# Interface mutations in a nanobody designed against an anti-anti-sigma factor

The starting design is a 119-residue nanobody that sits against a helical surface of an anti-anti-sigma factor from a Gallionellaceae bacterium. All structures and outcomes described here are computed predictions, with no measurements behind them.

Target sequence: MSAAFARMHRQNEMPFNLQETHMSIHTQLQDDKARITVSERFDSSLYQHFKRAYAPLLDKHAVRHIEVDVSQVDYLDSAALGMLVLLNESAKNANKSMSLISIPGPVANVLKIANVDKLFSINLPSGVKLNLRDQ

Starting nanobody sequence: EVQLQESGGGLVQAGGSLRLSCAASGRTSRLAAIGWFRQAPGKEREFVAEIALIIDFPYYADSVKGRFTISRDNAKNTVYLQMNSLKPEDTAVYYCAAIPFSTARYDYWGQGTQVTVSS

Predicted structure:
Amino acid sequence: MSAAFARMHRQNEMPFNLQETHMSIHTQLQDDKARITVSERFDSSLYQHFKRAYAPLLDKHAVRHIEVDVSQVDYLDSAALGMLVLLNESAKNANKSMSLISIPGPVANVLKIANVDKLFSINLPSGVKLNLRDQ
Amino acid sequence: EVQLQESGGGLVQAGGSLRLSCAASGRTSRLAAIGWFRQAPGKEREFVAEIALIIDFPYYADSVKGRFTISRDNAKNTVYLQMNSLKPEDTAVYYCAAIPFSTARYDYWGQGTQVTVSS
């Protein structure tokens, strides 16, 4: 029971797919970029899932740039900011760059207050730079 | 190469406290985080707490928030888990684990220390 069942019970290997928390994180690869999209809440509850999403990207030679898309997030706190800083440092260590995708609104204001734009680039989904200071 | 050694486990009554230590040695400058997992008999290993070393920021599982505190002593390359208000369901083997920047995975594990909480 335990060993075989444990392999099936690991978070993403259950027989009938009970991975609904993974639905809030989606990863896409295109060319030399990887995009991690986070939806709804970006808080400490996502820490393990967020690490699982970005860790494989650090090993992929074809990936040169990692984008984290928070444009669909409606709540973002200090735990999430810590995750973004940790990813940025891990990307640098792997000779990769990082940026954020966001939109104007409450989450962008959190990013502004936390001076996140001084750590990495923030763009609109269109690819145009989002200047948090032009309010 | 990193080696991790846990200490501080033992038998304690419910409501009591213990402090676990994880001493890291070897090439510790390449570590991004050090944390704790636990495994009760017949159960899968579960995340307990972790401190992201560069930003000195703790992360906790919901089941231990408010009761457990993770901290570190930079001078000694040691991470601590202060466990307060212990419950019988906290009984488990507690493992220290570390993540290097290069892989972002739990590549290094200690041998574990037993924590037993009696009712």

Residues are numbered sequentially along each chain, not by an antibody scheme. The nanobody's CDR2 loop covers target residues from Ser78 to Leu86 and reaches Tyr47 and Lys51. CDR3 meets the target between Gln48 and Asp59 and again between Glu89 and Asn93. From the framework, Phe47 rests against target Gln48, and Lys65 hydrogen-bonds to target Ser44. Each round tests a mutation against the baseline, the best design up to that point.

## Round 1: Phe57Gly

Phe57 in CDR2 lies against target Ser78 and Ala79. The Phe57Gly variant is predicted to bind far less tightly than the baseline and is dropped. No reliable pose emerges. Glycine removes the ring and adds backbone flexibility, either of which could explain the loss.

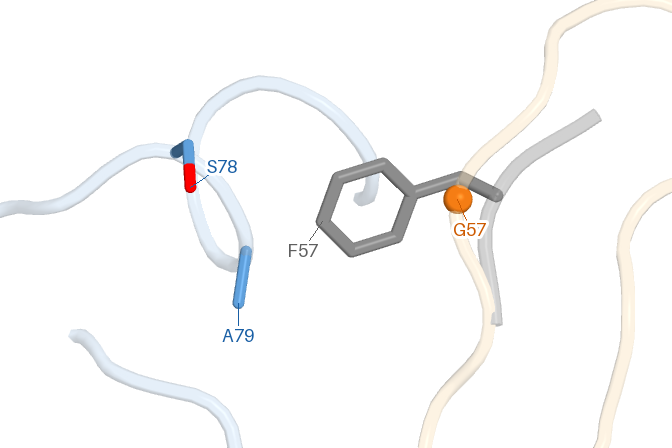
Phe57Gly laid onto the baseline pose beside target Ser78 and Ala79, with the old side chain in gray, the new residue in orange and target residues in blue. These views use one predicted model apiece and draw its polar contacts as dashes; some don't hold up in repeat predictions, and the text doesn't count them.

## Round 2: Arg105Lys

Arg105 in CDR3 forms a salt bridge with target Asp59. Arg105Lys likely leaves complex formation about the same, so the baseline keeps arginine. Lysine preserves the bridge, and nanobody Ile54 gains contact with target Glu89. Either positive side chain appears to serve.

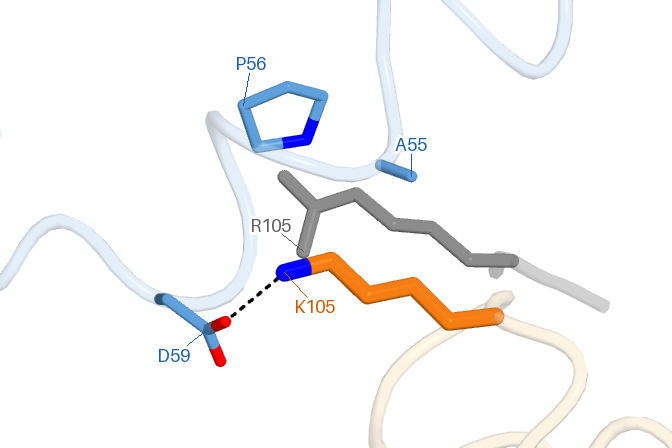
Arg105Lys with target Ala55, Pro56 and Asp59.

## Round 3: Ala104Leu

Ala104 in CDR3 nestles against target Tyr54 and Ala55. The predicted effect of Ala104Leu on binding is strongly negative, and alanine stays. The variant cannot be placed with confidence, perhaps because leucine is too bulky to sit so close to the helix.

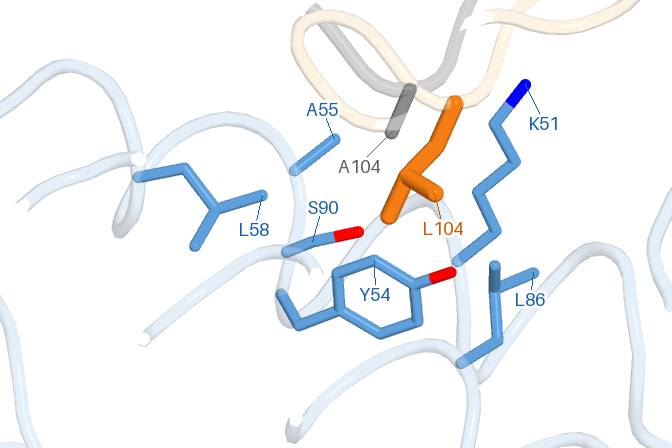
Ala104Leu among target Lys51, Tyr54, Ala55, Leu58, Leu86 and Ser90.

## Round 4: Ala52Leu

Ala52 in CDR2 only grazes target Leu86. For Ala52Leu, predicted binding is much lower, and the mutation is discarded. Its pose is uncertain. Although leucine is a chemical match for that hydrophobic neighbor, a light contact need not mean there is room for three more carbons.

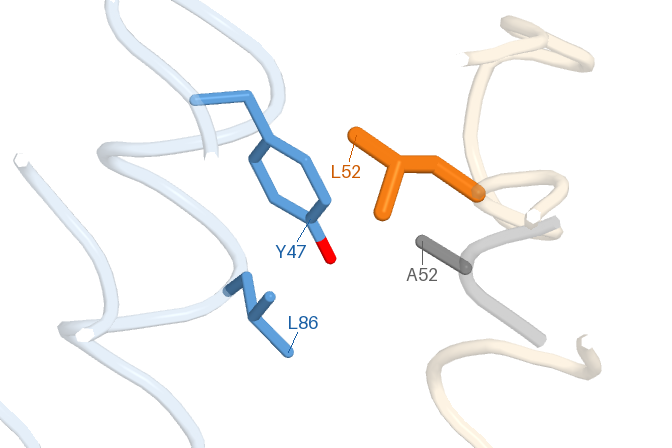
Ala52Leu with target Tyr47 and Leu86.

## Round 5: Phe57Trp

This mutation enlarges the CDR2 ring that touches target Ser78 and Ala79. Phe57Trp likely disfavors complex formation strongly and is not kept. There is no dependable pose to inspect, but the fused rings of tryptophan may exceed the available space.

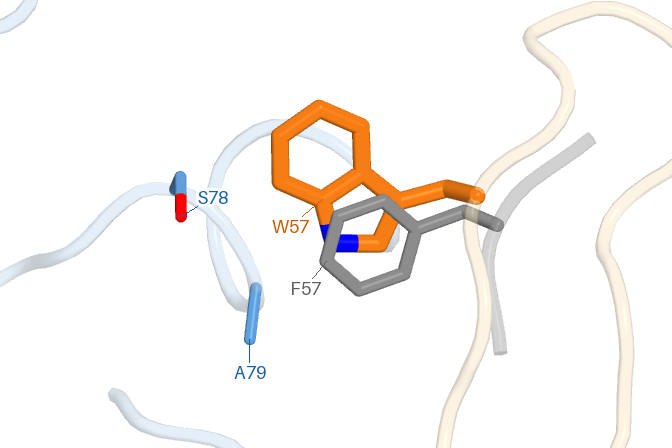
Phe57Trp with target Ser78 and Ala79.

## Round 6: Phe101Trp

Phe101 in CDR3 lies along target Glu89, Ser90 and Asn93. The computed effect of Phe101Trp on binding is strongly negative, leaving the baseline unchanged. The variant has no well-defined placement, possibly because the larger ring cannot settle against this helix.

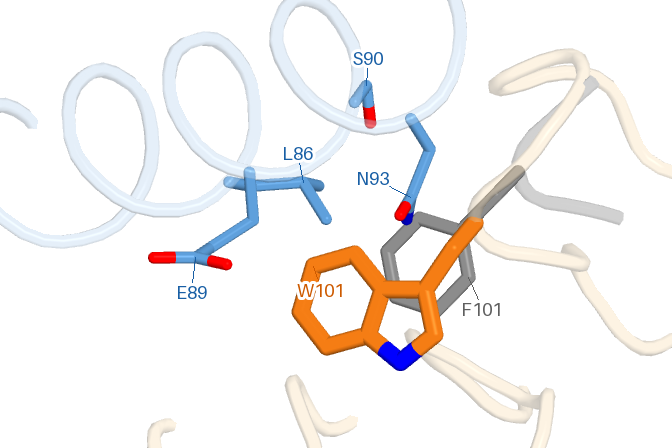
Phe101Trp with target Leu86, Glu89, Ser90 and Asn93.

## Round 7: Tyr59Arg

Tyr59 in CDR2 contacts target Tyr47, Ala79 and Met83 and hydrogen-bonds to the backbone of the latter two. For Tyr59Arg, expected binding is far lower, so tyrosine remains. No trustworthy pose results. Arginine probably fails to reproduce the ring's fit and brings charge into a largely nonpolar site.

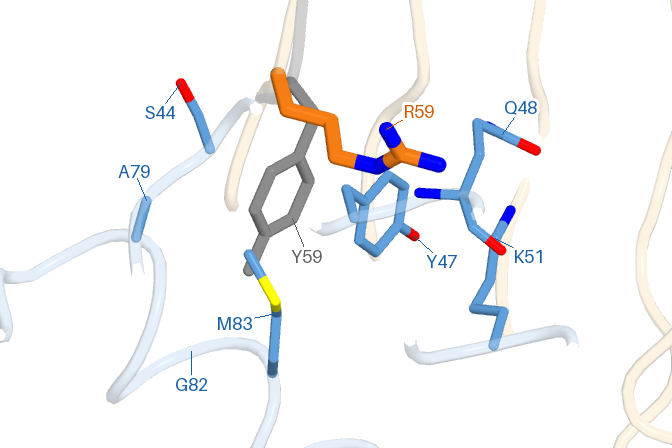
Tyr59Arg laid onto the baseline pose, with target residues including Tyr47, Lys51, Ala79 and Met83.

## Round 8: Arg105Glu

This mutation reverses the charge of the CDR3 residue paired with target Asp59. The Arg105Glu variant is predicted to bind far less tightly than the baseline and is set aside. Its contacts cannot be assigned reliably, but repulsion between the two acids is plausible. Together with the tolerance for lysine, this suggests that positive charge matters here.

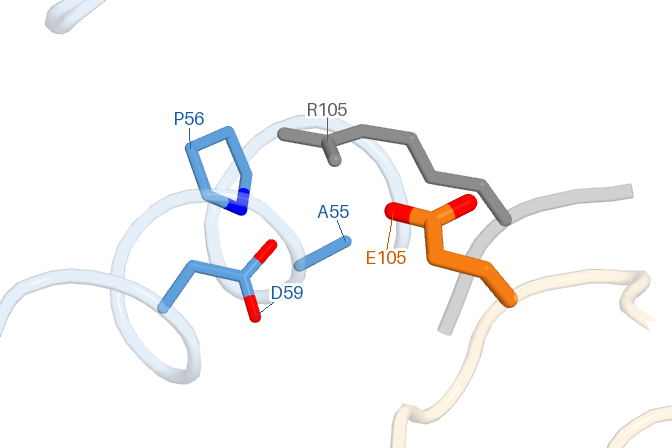
Arg105Glu with target Ala55, Pro56 and Asp59.

## Round 9: Tyr106Asp

Tyr106 in CDR3 hydrogen-bonds to target Gln48 and Lys51. Tyr106Asp likely disfavors complex formation and is not carried forward. The pose is unresolved. Aspartate could in principle pair with lysine, but from this position it may be too short to reach either partner.

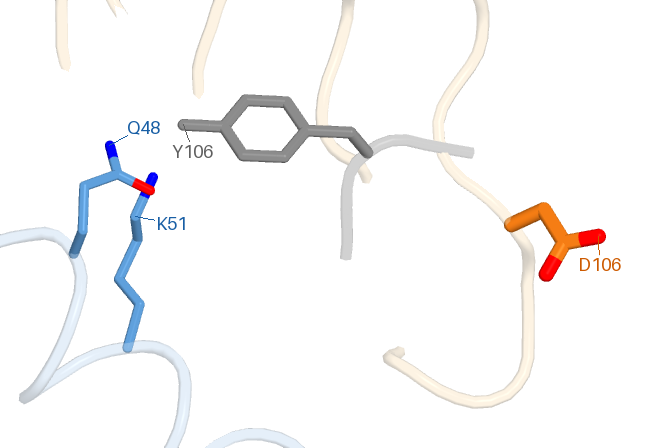
Tyr106Asp laid onto the baseline pose beside target Gln48 and Lys51.

## Round 10: Ile99Asp

Ile99 in CDR3 rests against target Lys51. The predicted effect of Ile99Asp on binding is strongly positive, and the variant becomes the baseline. Asp99 forms a salt bridge with Lys51, while nanobody Phe47 and Ile54 gain contacts with target Tyr47 and Glu89, respectively. Replacing a nonpolar contact with a charge pair is the likeliest cause, particularly as the Ile54 contact also appears with Arg105Lys without a clear benefit.

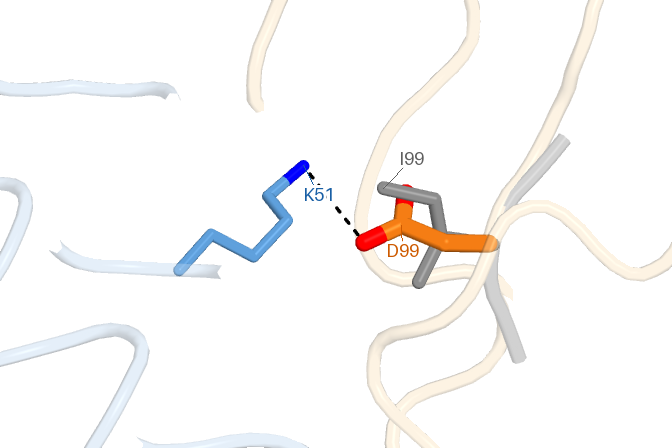
Ile99Asp with target Lys51.

## Round 11: Tyr59Leu

In the new baseline, nanobody Tyr59 still touches target Tyr47, Ala79 and Met83 and makes its hydrogen bonds to the target backbone. For Tyr59Leu, modelled binding is much lower, and the mutation is rejected. Leucine reaches only Tyr47. Nanobody Phe47 also loses contact with that residue, and Tyr106 loses its hydrogen bond to target Gln48. Hydrophobicity alone seems unable to replace tyrosine's length and hydroxyl.

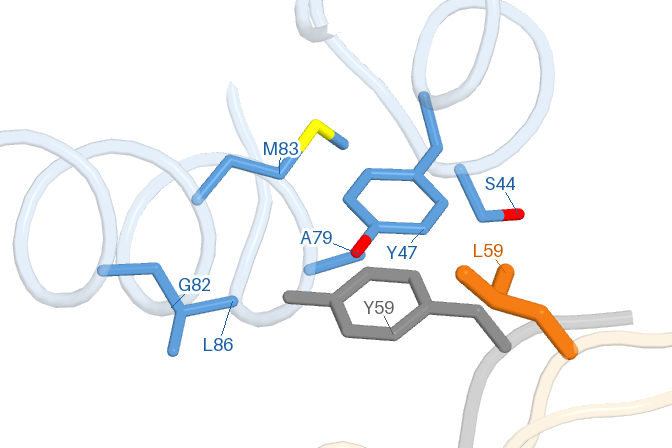
Tyr59Leu with target residues including Tyr47, Ala79 and Met83.

## Round 12: Phe101Trp with Asp99 present

Nanobody Phe101 lies against target Glu89, Ser90 and Asn93, and its backbone now hydrogen-bonds to Ser90. The Phe101Trp variant is again predicted to bind far less tightly than the baseline, and phenylalanine stays. Tryptophan keeps Glu89 and Asn93 but loses both interactions with Ser90. A loss in both backgrounds suggests that the bigger ring fits poorly.

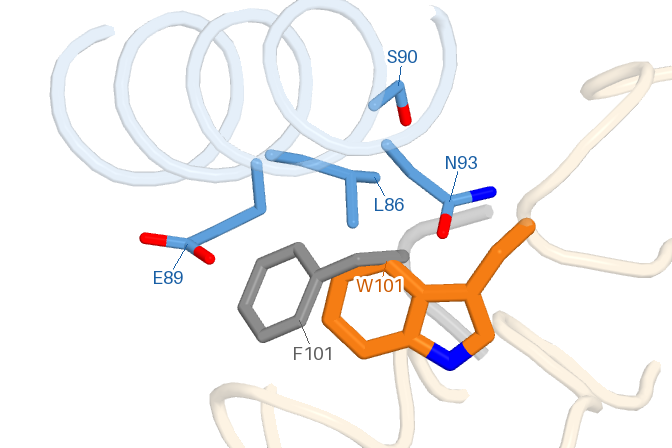
Phe101Trp beside target Leu86, Glu89, Ser90 and Asn93.

## Round 13: Glu50Asp

Glu50 in CDR2 touches and hydrogen-bonds to target Tyr47 and forms a salt bridge with target Lys51. Glu50Asp likely favors complex formation, and it joins Ile99Asp in the baseline. Aspartate makes the same interactions, while nanobody Phe101 no longer packs against target Ser90. These contacts do not explain the gain, though a shorter acid may give up less flexibility on binding.

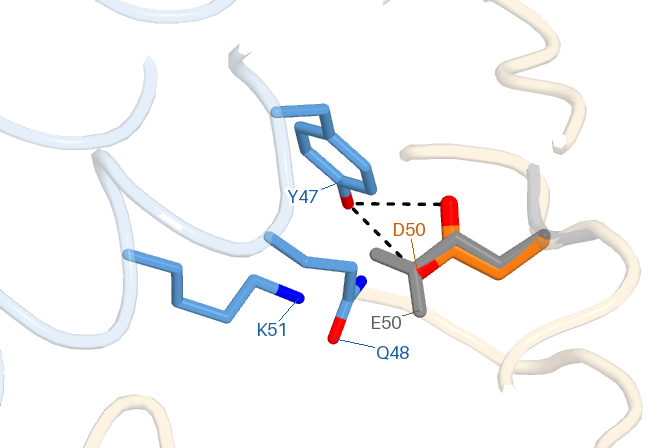
Glu50Asp with target Tyr47, Gln48 and Lys51.

## Round 14: Phe57Tyr

In this baseline, nanobody Phe57 touches only target Ala79. The predicted effect of Phe57Tyr on binding is roughly neutral, so phenylalanine is retained. Tyrosine contacts target Ser78 and Ala79, hydrogen-bonding to the former and to the backbone of the latter. The new bonds may merely repay the cost of taking the hydroxyl out of water.

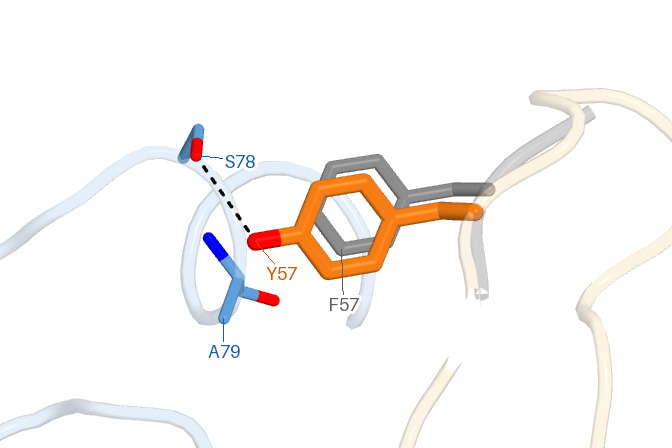
Phe57Tyr with target Ser78 and Ala79.

## Round 15: Tyr59Ser

This mutation keeps a hydroxyl but removes the CDR2 ring that spans target Tyr47, Ala79 and Met83. For Tyr59Ser, predicted binding is far lower, and the baseline stands. Serine touches only Tyr47, with no bonds to the target backbone, and nanobody Phe47 and Asp50 lose their interactions with Tyr47. Nanobody Phe101 gains contacts with target Leu86 and Ser90, apparently too little to compensate. The hydroxyl probably needs the ring to carry it to its partners.

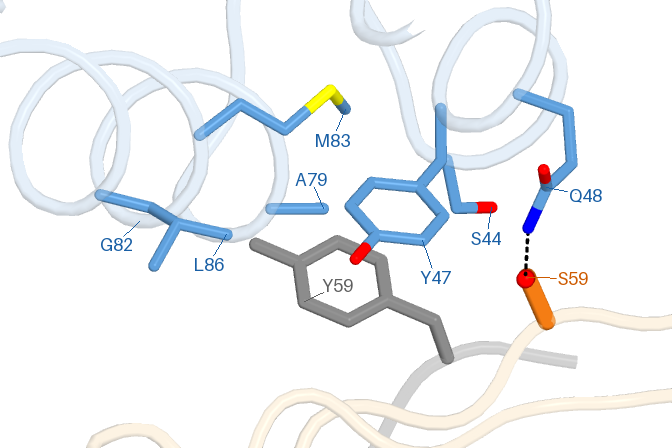
Tyr59Ser with target residues including Tyr47, Ala79, Met83 and Leu86.

## The final design: Glu50Asp and Ile99Asp

The best design carries Glu50Asp and Ile99Asp. It has a confidently modelled interface and is predicted to bind far better than the starting nanobody.

Final nanobody sequence: EVQLQESGGGLVQAGGSLRLSCAASGRTSRLAAIGWFRQAPGKEREFVADIALIIDFPYYADSVKGRFTISRDNAKNTVYLQMNSLKPEDTAVYYCAADPFSTARYDYWGQGTQVTVSS

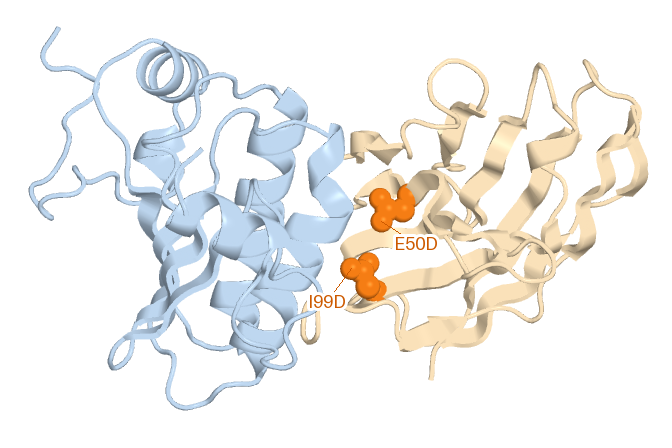
The whole final complex, with the target in pale blue, the nanobody in pale orange and the side chains of Asp50 and Asp99 as orange spheres.

## What the target wants from a binder

The predictions favor complementary charges in specific places. Target Lys51 is best served by aspartates at nanobody positions 50 and 99, while position 106 does better with a hydrogen-bonding tyrosine than with aspartate. Target Asp59 calls for arginine or lysine at position 105.

They also favor a close fit against the helices. Position 59 prefers tyrosine, whose ring and hydroxyl link target Tyr47 with Ala79 and Met83. Position 57 accepts phenylalanine or tyrosine, and position 101 does better with phenylalanine than with tryptophan. The changes to avoid are leucine in place of the small alanines at 52 and 104, tryptophan at 57 or 101, loss of the ring at 57 or 59, and an acid at 105 or 106.